Side-chain swaps in an antibody against a putative Se/S carrier protein

The target is a putative Se/S carrier protein-like domain-containing protein from Bacillota.

Target sequence: MGRVYLVFRSTHETLKAESVLAVAGLPCKVVVKPASIRLDCGLAVRTDPGQQDTALAALRQAGLEPRGVFNL

Starting antibody Fv, numbered sequentially along each chain: VH: QVQLVQSGAEVKKPGSSVKVSCKASGGTFSLYLIHWVRQAPGQGLEWMGGILPINGETDYNQRFKGRVTITADESTSTAYMELSSLRSEDTAVYYCARHDLNLRGGELFVYWGQGTLVTVSS VL: DIVMTQTPLSLSVTPGQPASISCRSSQSLLQGIIYTFLHWYLQKPGQSPQLLIYFASRRASGVPDRFSGSGSGTDFTLKISRVEAEDVGVYYCMQVLDLPLTFGQGTKLEIK

Backbone model:
């Protein structure tokens, strides 16, 4: 039942990252960042743990490295 | 059904301020980004800024040099755009627009308010 | 700021004929190698703008298949295969790669 949360530097970057993952065919959704993640951006991209490495690779290829990756 | 209803037309003098409201109905207010776009008479569209209502996070077009302030009130499902130090070139129709988090194309303005004419004249 | 330049600024089309509108950005709208952050809107007379094409080539819900978008990098095209009377209005491209978000100047489509 765990989820992976990708946190970016801004709402703008978060929306771009979701779009990159969507075009790559990777399951994801923009959600409210869990309060337990102590970063100041209000949104995160949620994805499945089984696809974490593939998602991060697609984002790296697009030049969109998250600030942090959190398994919750 | 999602609807955005804006406050009525306003006539203002140069140097004053205007605050336009945008009330959302249908769907969840706090999760949807609200953006403001203006259109001077006979002219194109100009993005002013946007807000994430749940935490008040904003982005602004630097062209306005801090004259624009965007806020949101979750209890009334209403976003506000305030433009200060008004000039005649600020005469425009001001639109609010809402991003739809279910579409995955970046900042997508799917739902638009009806527009608010602000006229700045002495 | 990324400058978006549309051509032509005005277009008169005989009903049933094709129309083509170009949009050029002052810098590439690709994020990485693949991803293109450009949208098209239509503003019909007296109405608010409406989303037409997103992500350069994807039609929004309810948009007829006579509308198509293409292009990447700096050069983008909106095509209408057969113009109809309800297509009258002003067409805008918008980039969402970088803030501030910016629109082209608009292309007014008229029926002649």
């Amino acid at each position: 039942m765990g989820r992976v949360y990708l946190v970016f530097r801004s709402t703008h970057e978060t929306l771009k990252a979701e779009s990159v993952l969507a075009v790559a065919g990777l399951p994801c959704k923009v959600v409210v960042k869990p309060a337990s993640i102590r970063l100041d951006c209000g949104l995160a991209v949620r994805t499945d743990p089984g696809q974490q490495d593939t998602a991060l690779a697609a984002l790296r290829q697009a030049g969109l490295e998250p600030r942090g990756v959190f398994n919750l | 059904q999602v609807q955005l209803v804006q406050s009525g037309a306003e006539v203002k003098k140069p140097g004053s301020s205007v605050k336009v409201s945008c009330k959302a109905s249908g769907g969840t207010f706090s999760l949807y980004l609200i953006h403001w776009v203006r259109q001077a008479p006979g002219q194109g569209l100009e993005w002013m800024g946007g807000i994430l209502p749940i935490n008040g996070e904003t982005d602004y077009n630097q062209r306005f040099k801090g004259r624009v302030t965007i806020t949101a009130d979750e209890s009334t499902s209403t976003a506000y755009m305030e433009l200060s130090s008004l000039r005649s070139e600020d005469t425009a129709v001001y639109y609010c627009a809402r991003h739809d988090l279910n579409l995955r194309g970046g900042e997508l303005f799917v739902y638009w308010g009806q527009g608010t004419l602000v006229t700045v004249s002495s | 700021d990324i400058v978006m330049t549309q051509t032509p600024l005005s277009l008169s089309v005989t009903p049933g004929q094709p129309a083509s509108i170009s949009c050029r950005s002052s810098q590439s709208l690709l994020q990485g190698i693949i991803y293109t952050f450009l949208h098209w809107y239509l503003q019909k007379p007296g109405q608010s703008p409406q989303l037409l094409i997103y992500f350069a080539s994807r039609r929004a819900s309810g948009v007829p298949d006579r509308f198509s978008g293409s292009g990447s990098g700096t050069d983008f095209t909106l095509k209408i295969s057969r113009v109809e009377a309800e297509d009258v209005g002003v067409y805008y491209c918008m980039q969402v790669l970088d803030l501030p978000l910016t629109f082209g100047q608009g292309t007014k489509l008229e029926i002649k």

All structures and binding changes here are computed predictions, not measurements.

The first trial is heavy His99Ile, in CDR-H3, where the histidine rests against target Leu15. Were the binder to take on this swap, the predicted result would be a large loss of binding. The variant cannot be placed reliably on the target, so its contacts are unknown. A branched side chain may fit poorly where the flat ring sat.

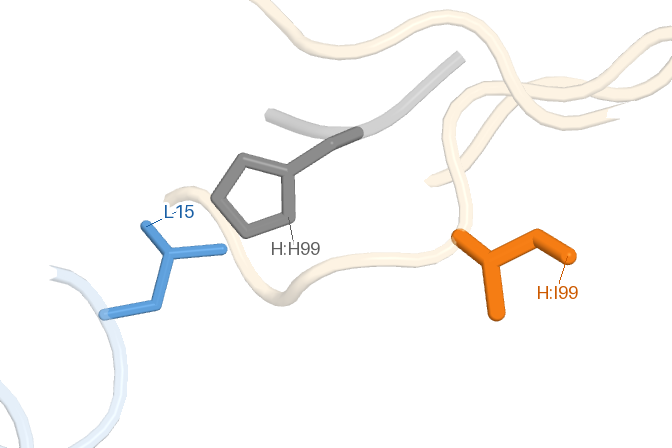
Heavy His99Ile laid onto the earlier design's pose, with the old side chain gray, the new one orange and target Leu15 blue. The close-ups each come from a single predicted structure, whose polar contacts are dashed; the text goes by what most predictions agree on, which may be fewer bonds.

The starting design remains the parent, the best design so far. Its heavy Glu107, in CDR-H3, hydrogen-bonds to target His12 and lies against both His12 and Leu15. Following heavy Glu107His, predicted affinity decreases sharply. No dependable structure emerges, but histidine may be a poor substitute for the carboxylate as a hydrogen-bond partner.

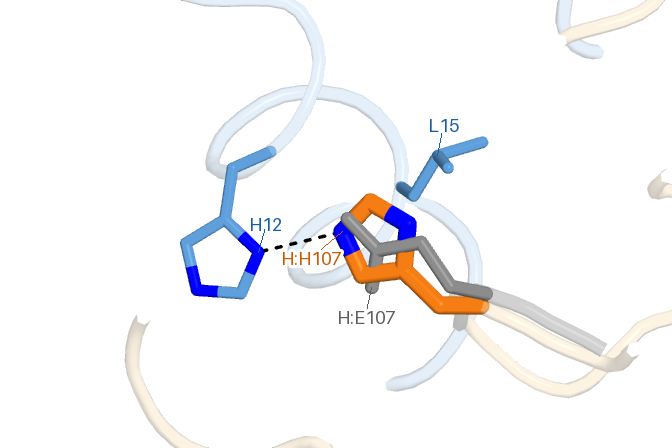
Heavy Glu107His beside target His12 and Leu15.

Heavy Glu107Gly removes that same side chain altogether. Where this swap is made, modelled affinity falls steeply. The binding geometry is uncertain, though this parent appears to rely on the glutamate's hold on the target helix.

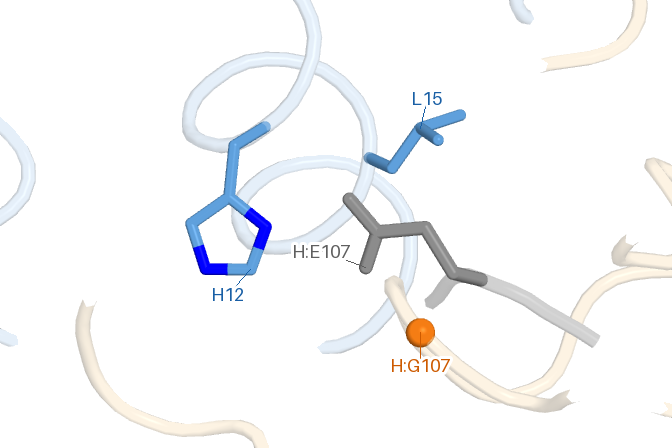
Heavy Glu107Gly with target His12 and Leu15.

Light Phe37Tyr adds a hydroxyl to a CDR-L1 ring that sits against target Lys16 and Ser19. The predicted interaction suffers badly. Without a trustworthy pose, one can only suggest that the hydroxyl crowds a snug site or is buried without a partner.

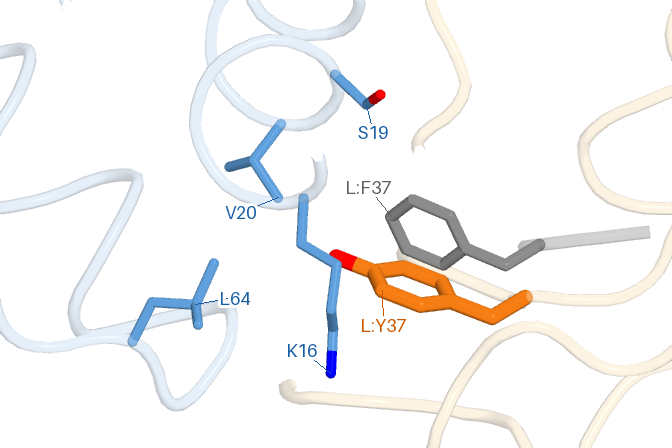
Light Phe37Tyr among target Lys16, Ser19, Val20 and Leu64.

Light Phe37His puts a smaller, polar ring in the same spot. This swap is a setback for predicted binding, and again the complex is poorly defined. Both replacements add polarity, which hints that the site prefers a nonpolar ring.

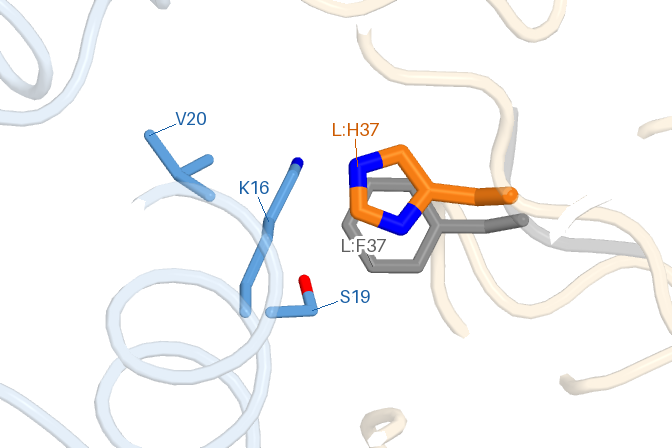
Light Phe37His near target Lys16, Ser19 and Val20.

Light Asp98Leu replaces a CDR-L3 aspartate that only grazes target His12 and Lys16. Were the binder to adopt it, a large loss of binding would be expected. The variant has no reliable placement, and such faint contacts do not explain the drop. A negative charge near the target lysine may matter even without close contact.

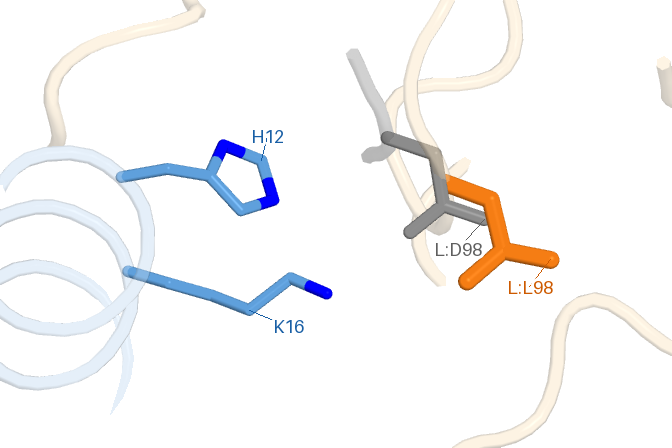
Light Asp98Leu beside target His12 and Lys16.

Heavy Gly106Arg alters a CDR-H3 glycine whose backbone hydrogen-bonds to target Ser19. Relative to the parent, computed affinity decreases greatly. The new contacts cannot be established, but arginine may be too bulky here, or may resist a backbone shape that glycine allows.

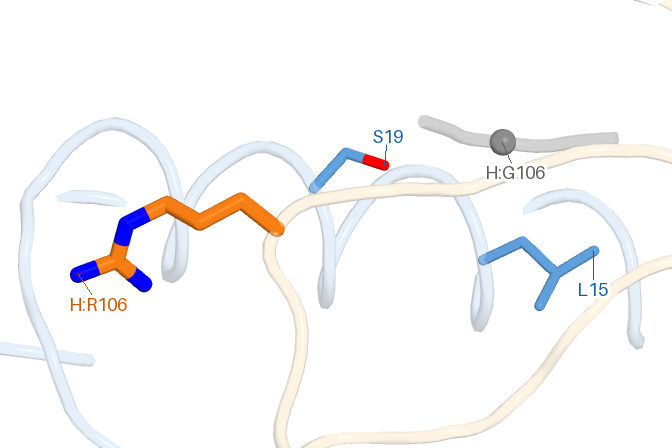
Heavy Gly106Arg laid onto the earlier design's pose, with target Leu15 and Ser19.

Heavy Glu107Asp keeps the charge but shortens the side chain that reaches target His12 and Leu15. With this swap, predicted affinity drops. No convincing pose is available, yet charge alone seems insufficient in this parent, perhaps because aspartate lacks the reach.

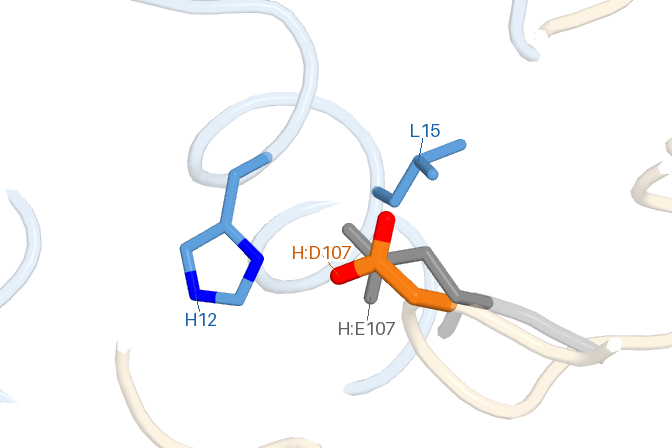
Heavy Glu107Asp near target His12 and Leu15.

Light Tyr35Val, in CDR-L1, replaces a large ring lying on target Val20, Val23 and Ala62. The modelled interaction benefits greatly, and this variant becomes the parent. Valine settles against target Ser19, Val20 and Val23. Elsewhere, heavy Leu33 loses its packing on target Leu15, as does light Gln31 on target Ala62. A smaller aliphatic side chain probably fits this largely nonpolar helix face better than tyrosine.

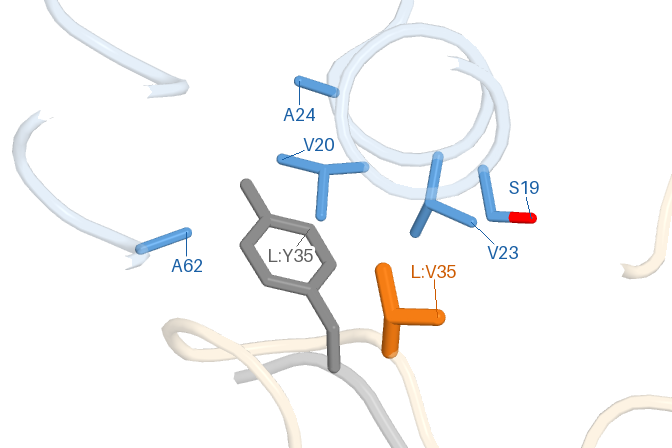
Light Tyr35Val with target Ser19, Val20, Val23, Ala24 and Ala62.

Heavy Leu31Met changes a CDR-H1 leucine that, in the new parent, touches Val31, Val32 and Leu43 on the target's strands. With methionine introduced, predicted affinity holds about steady, so the parent stays. Methionine keeps target Val31 and Val32 but leaves Leu43, suggesting some latitude in how this hydrophobic patch is covered.

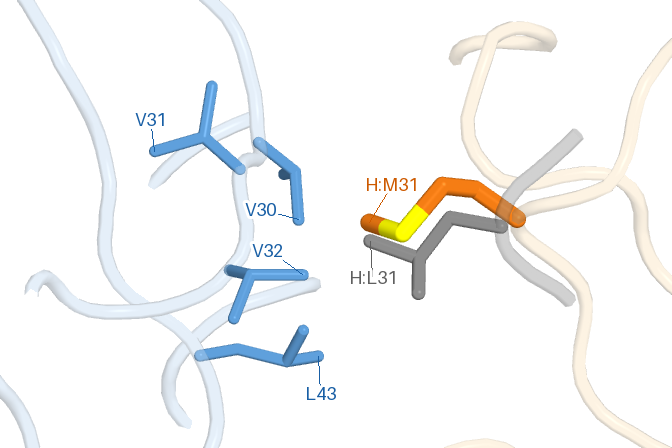
Heavy Leu31Met with target Val30, Val31, Val32 and Leu43.

Light Val35Leu lengthens the side chain facing target Ser19, Val20 and Val23. The swap is roughly neutral for predicted binding and is not kept. Leucine covers the same residues, while several heavy-chain contacts shift: heavy Leu33 regains target Leu15, for example, and heavy Glu57 loses its hydrogen bond to the backbone of target Thr11. Either branched aliphatic residue seems to serve.

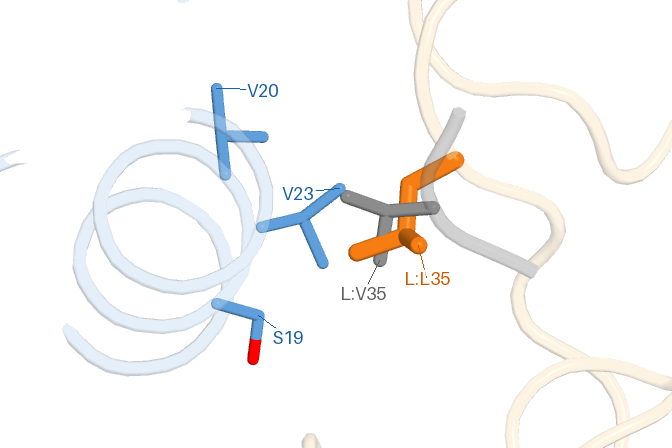
Light Val35Leu beside target Ser19, Val20 and Val23.

The next trial pairs heavy Arg104Ser, in CDR-H3, with light Gln31Leu, in CDR-L1. The arginine leans on target Glu18 and Ala22. The glutamine hydrogen-bonds to target Lys16 and the Ala62 backbone, and touches Leu64. Together, the swaps give a predicted improvement in binding, and both pass into the parent.

Serine now hydrogen-bonds to target Glu18, while leucine trades the glutamine's hydrogen bonds for packing among target Lys16, Val20, Ala62 and Leu64. That mostly nonpolar setting plausibly suits leucine, but neither swap is tested alone, so the credit cannot be divided.

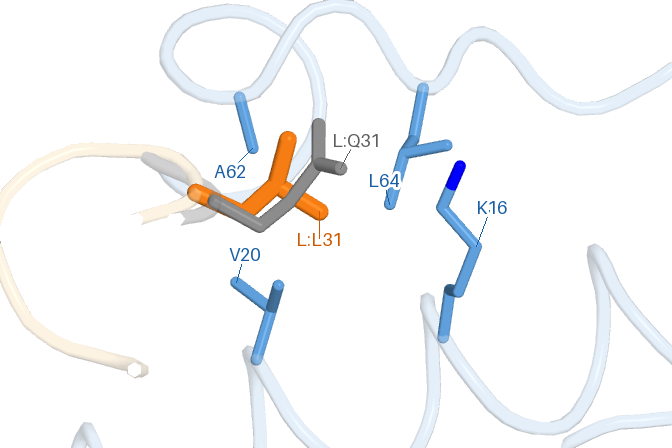
Light Gln31Leu among target Lys16, Val20, Ala62 and Leu64.

Light Ile33Asn changes a CDR-L1 residue that just brushes target Gln61. Predicted affinity increases over the parent, and the swap is carried forward. Asparagine is also only in glancing contact, but the backbone of neighbouring light Gly32 gains a hydrogen bond to target Gln61. The benefit may be indirect, arising from how the loop sits.

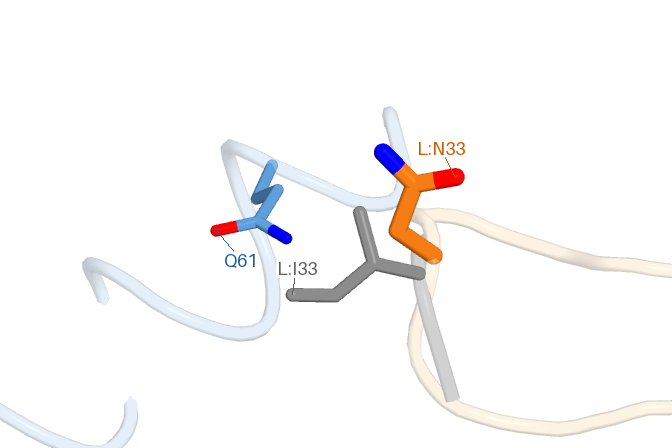
Light Ile33Asn near target Gln61.

Light Ile34Leu moves the branch point of a CDR-L1 side chain nestled among target Val20, Val23, Ala24 and Ala58. Modelled affinity is essentially preserved, and the parent keeps isoleucine. Leucine loses target Ala58 but retains the rest, which apparently provides enough hydrophobic cover.

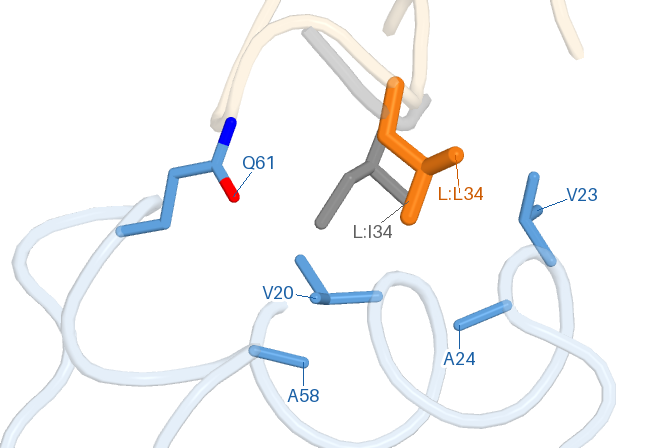
Light Ile34Leu with target Val20, Val23, Ala24, Ala58 and Gln61.

Heavy Ile54Thr and heavy Glu107Gly come together next. The CDR-H2 isoleucine rests on target Val32, while the glutamate hydrogen-bonds to target His12 and touches Leu15. With both swaps introduced, computed affinity holds about steady, and neither is kept.

Threonine only skims target Val32, and glycine makes no lasting contact. Heavy Leu101 shifts from target Leu43 to Leu15, the light Val96 backbone gains a hydrogen bond to target His12, and heavy Gly106 loses its bond to target Ser19. Glu107Gly alone is very costly in the starting design. Here the substitute contacts or the remodelled CDR-L1 may compensate, although an effect of Ile54Thr cannot be excluded.

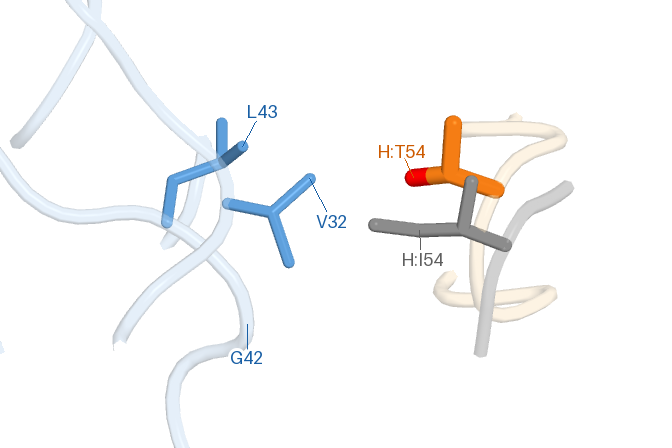
Heavy Ile54Thr near target Val32, Gly42 and Leu43.

Light Arg58Gln removes a CDR-L2 charge from a residue in marginal contact with target Val23. The swap is about neutral for predicted binding, leaving the parent unchanged. Glutamine has no persistent contact with the target, so this edge position probably contributes little.

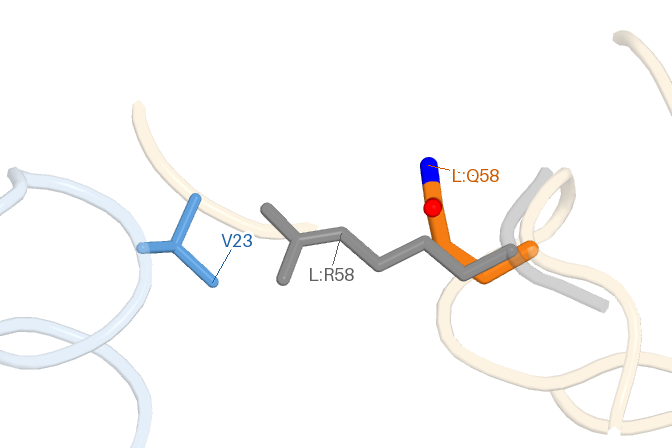
Light Arg58Gln near target Val23.

Light Val35Pro replaces the valine that now sits on target Val20 and Val23. Were the binder to take on proline, the expected result would be a loss of binding, so valine stays. Proline touches only target Val23. Light Gly32 loses its bond to target Gln61, and light Ile34 leaves target Ala24. Heavy Glu57 gains a bond to the target Gly42 backbone and light Leu31 meets target Lys16, apparently without making up the difference. Proline's constrained backbone may distort CDR-L1.

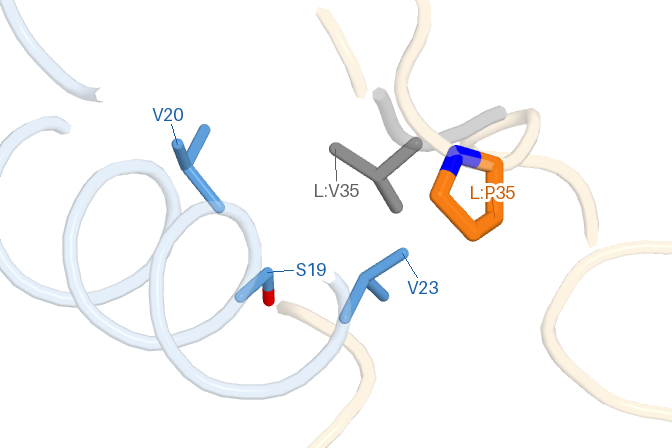
Light Val35Pro beside target Ser19, Val20 and Val23.

The best design overall carries heavy Arg104Ser with light Gln31Leu, Ile33Asn and Tyr35Val. It is predicted to bind far better than the start, with a confidently modelled interface.

Final sequence: VH: QVQLVQSGAEVKKPGSSVKVSCKASGGTFSLYLIHWVRQAPGQGLEWMGGILPINGETDYNQRFKGRVTITADESTSTAYMELSSLRSEDTAVYYCARHDLNLSGGELFVYWGQGTLVTVSS VL: DIVMTQTPLSLSVTPGQPASISCRSSQSLLLGNIVTFLHWYLQKPGQSPQLLIYFASRRASGVPDRFSGSGSGTDFTLKISRVEAEDVGVYYCMQVLDLPLTFGQGTKLEIK

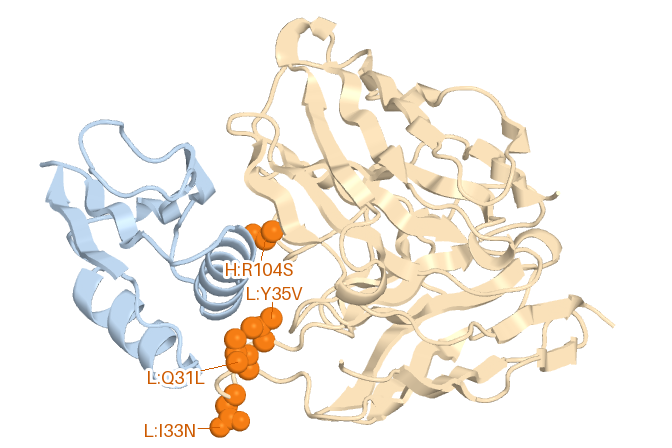
The final complex, with the target pale blue, the binder pale orange and side chains that differ from the start as orange spheres.

Against this target, the predictions favor aliphatic side chains over the helical patch around its Val20, Val23 and Ala62: valine or leucine at light 35, and isoleucine or leucine at light 34. They also favor asparagine at light 33 and, as a pair, leucine at light 31 with serine at heavy 104. On the target's strands, leucine or methionine at heavy 31 supplies hydrophobic cover alongside heavy Leu52 and Leu101.

Along target His12, Leu15, Lys16 and Ser19, the predictions favor keeping light Phe37's nonpolar ring, light Asp98's charge (a salt bridge to Lys16 in the final model), heavy His99 and heavy Gly106. Glutamate is the safest choice at heavy 107, though its importance depends on the rest of the design. They argue against tyrosine or proline at light 35, polar rings at light 37, leucine at light 98, isoleucine at heavy 99 and arginine at heavy 106.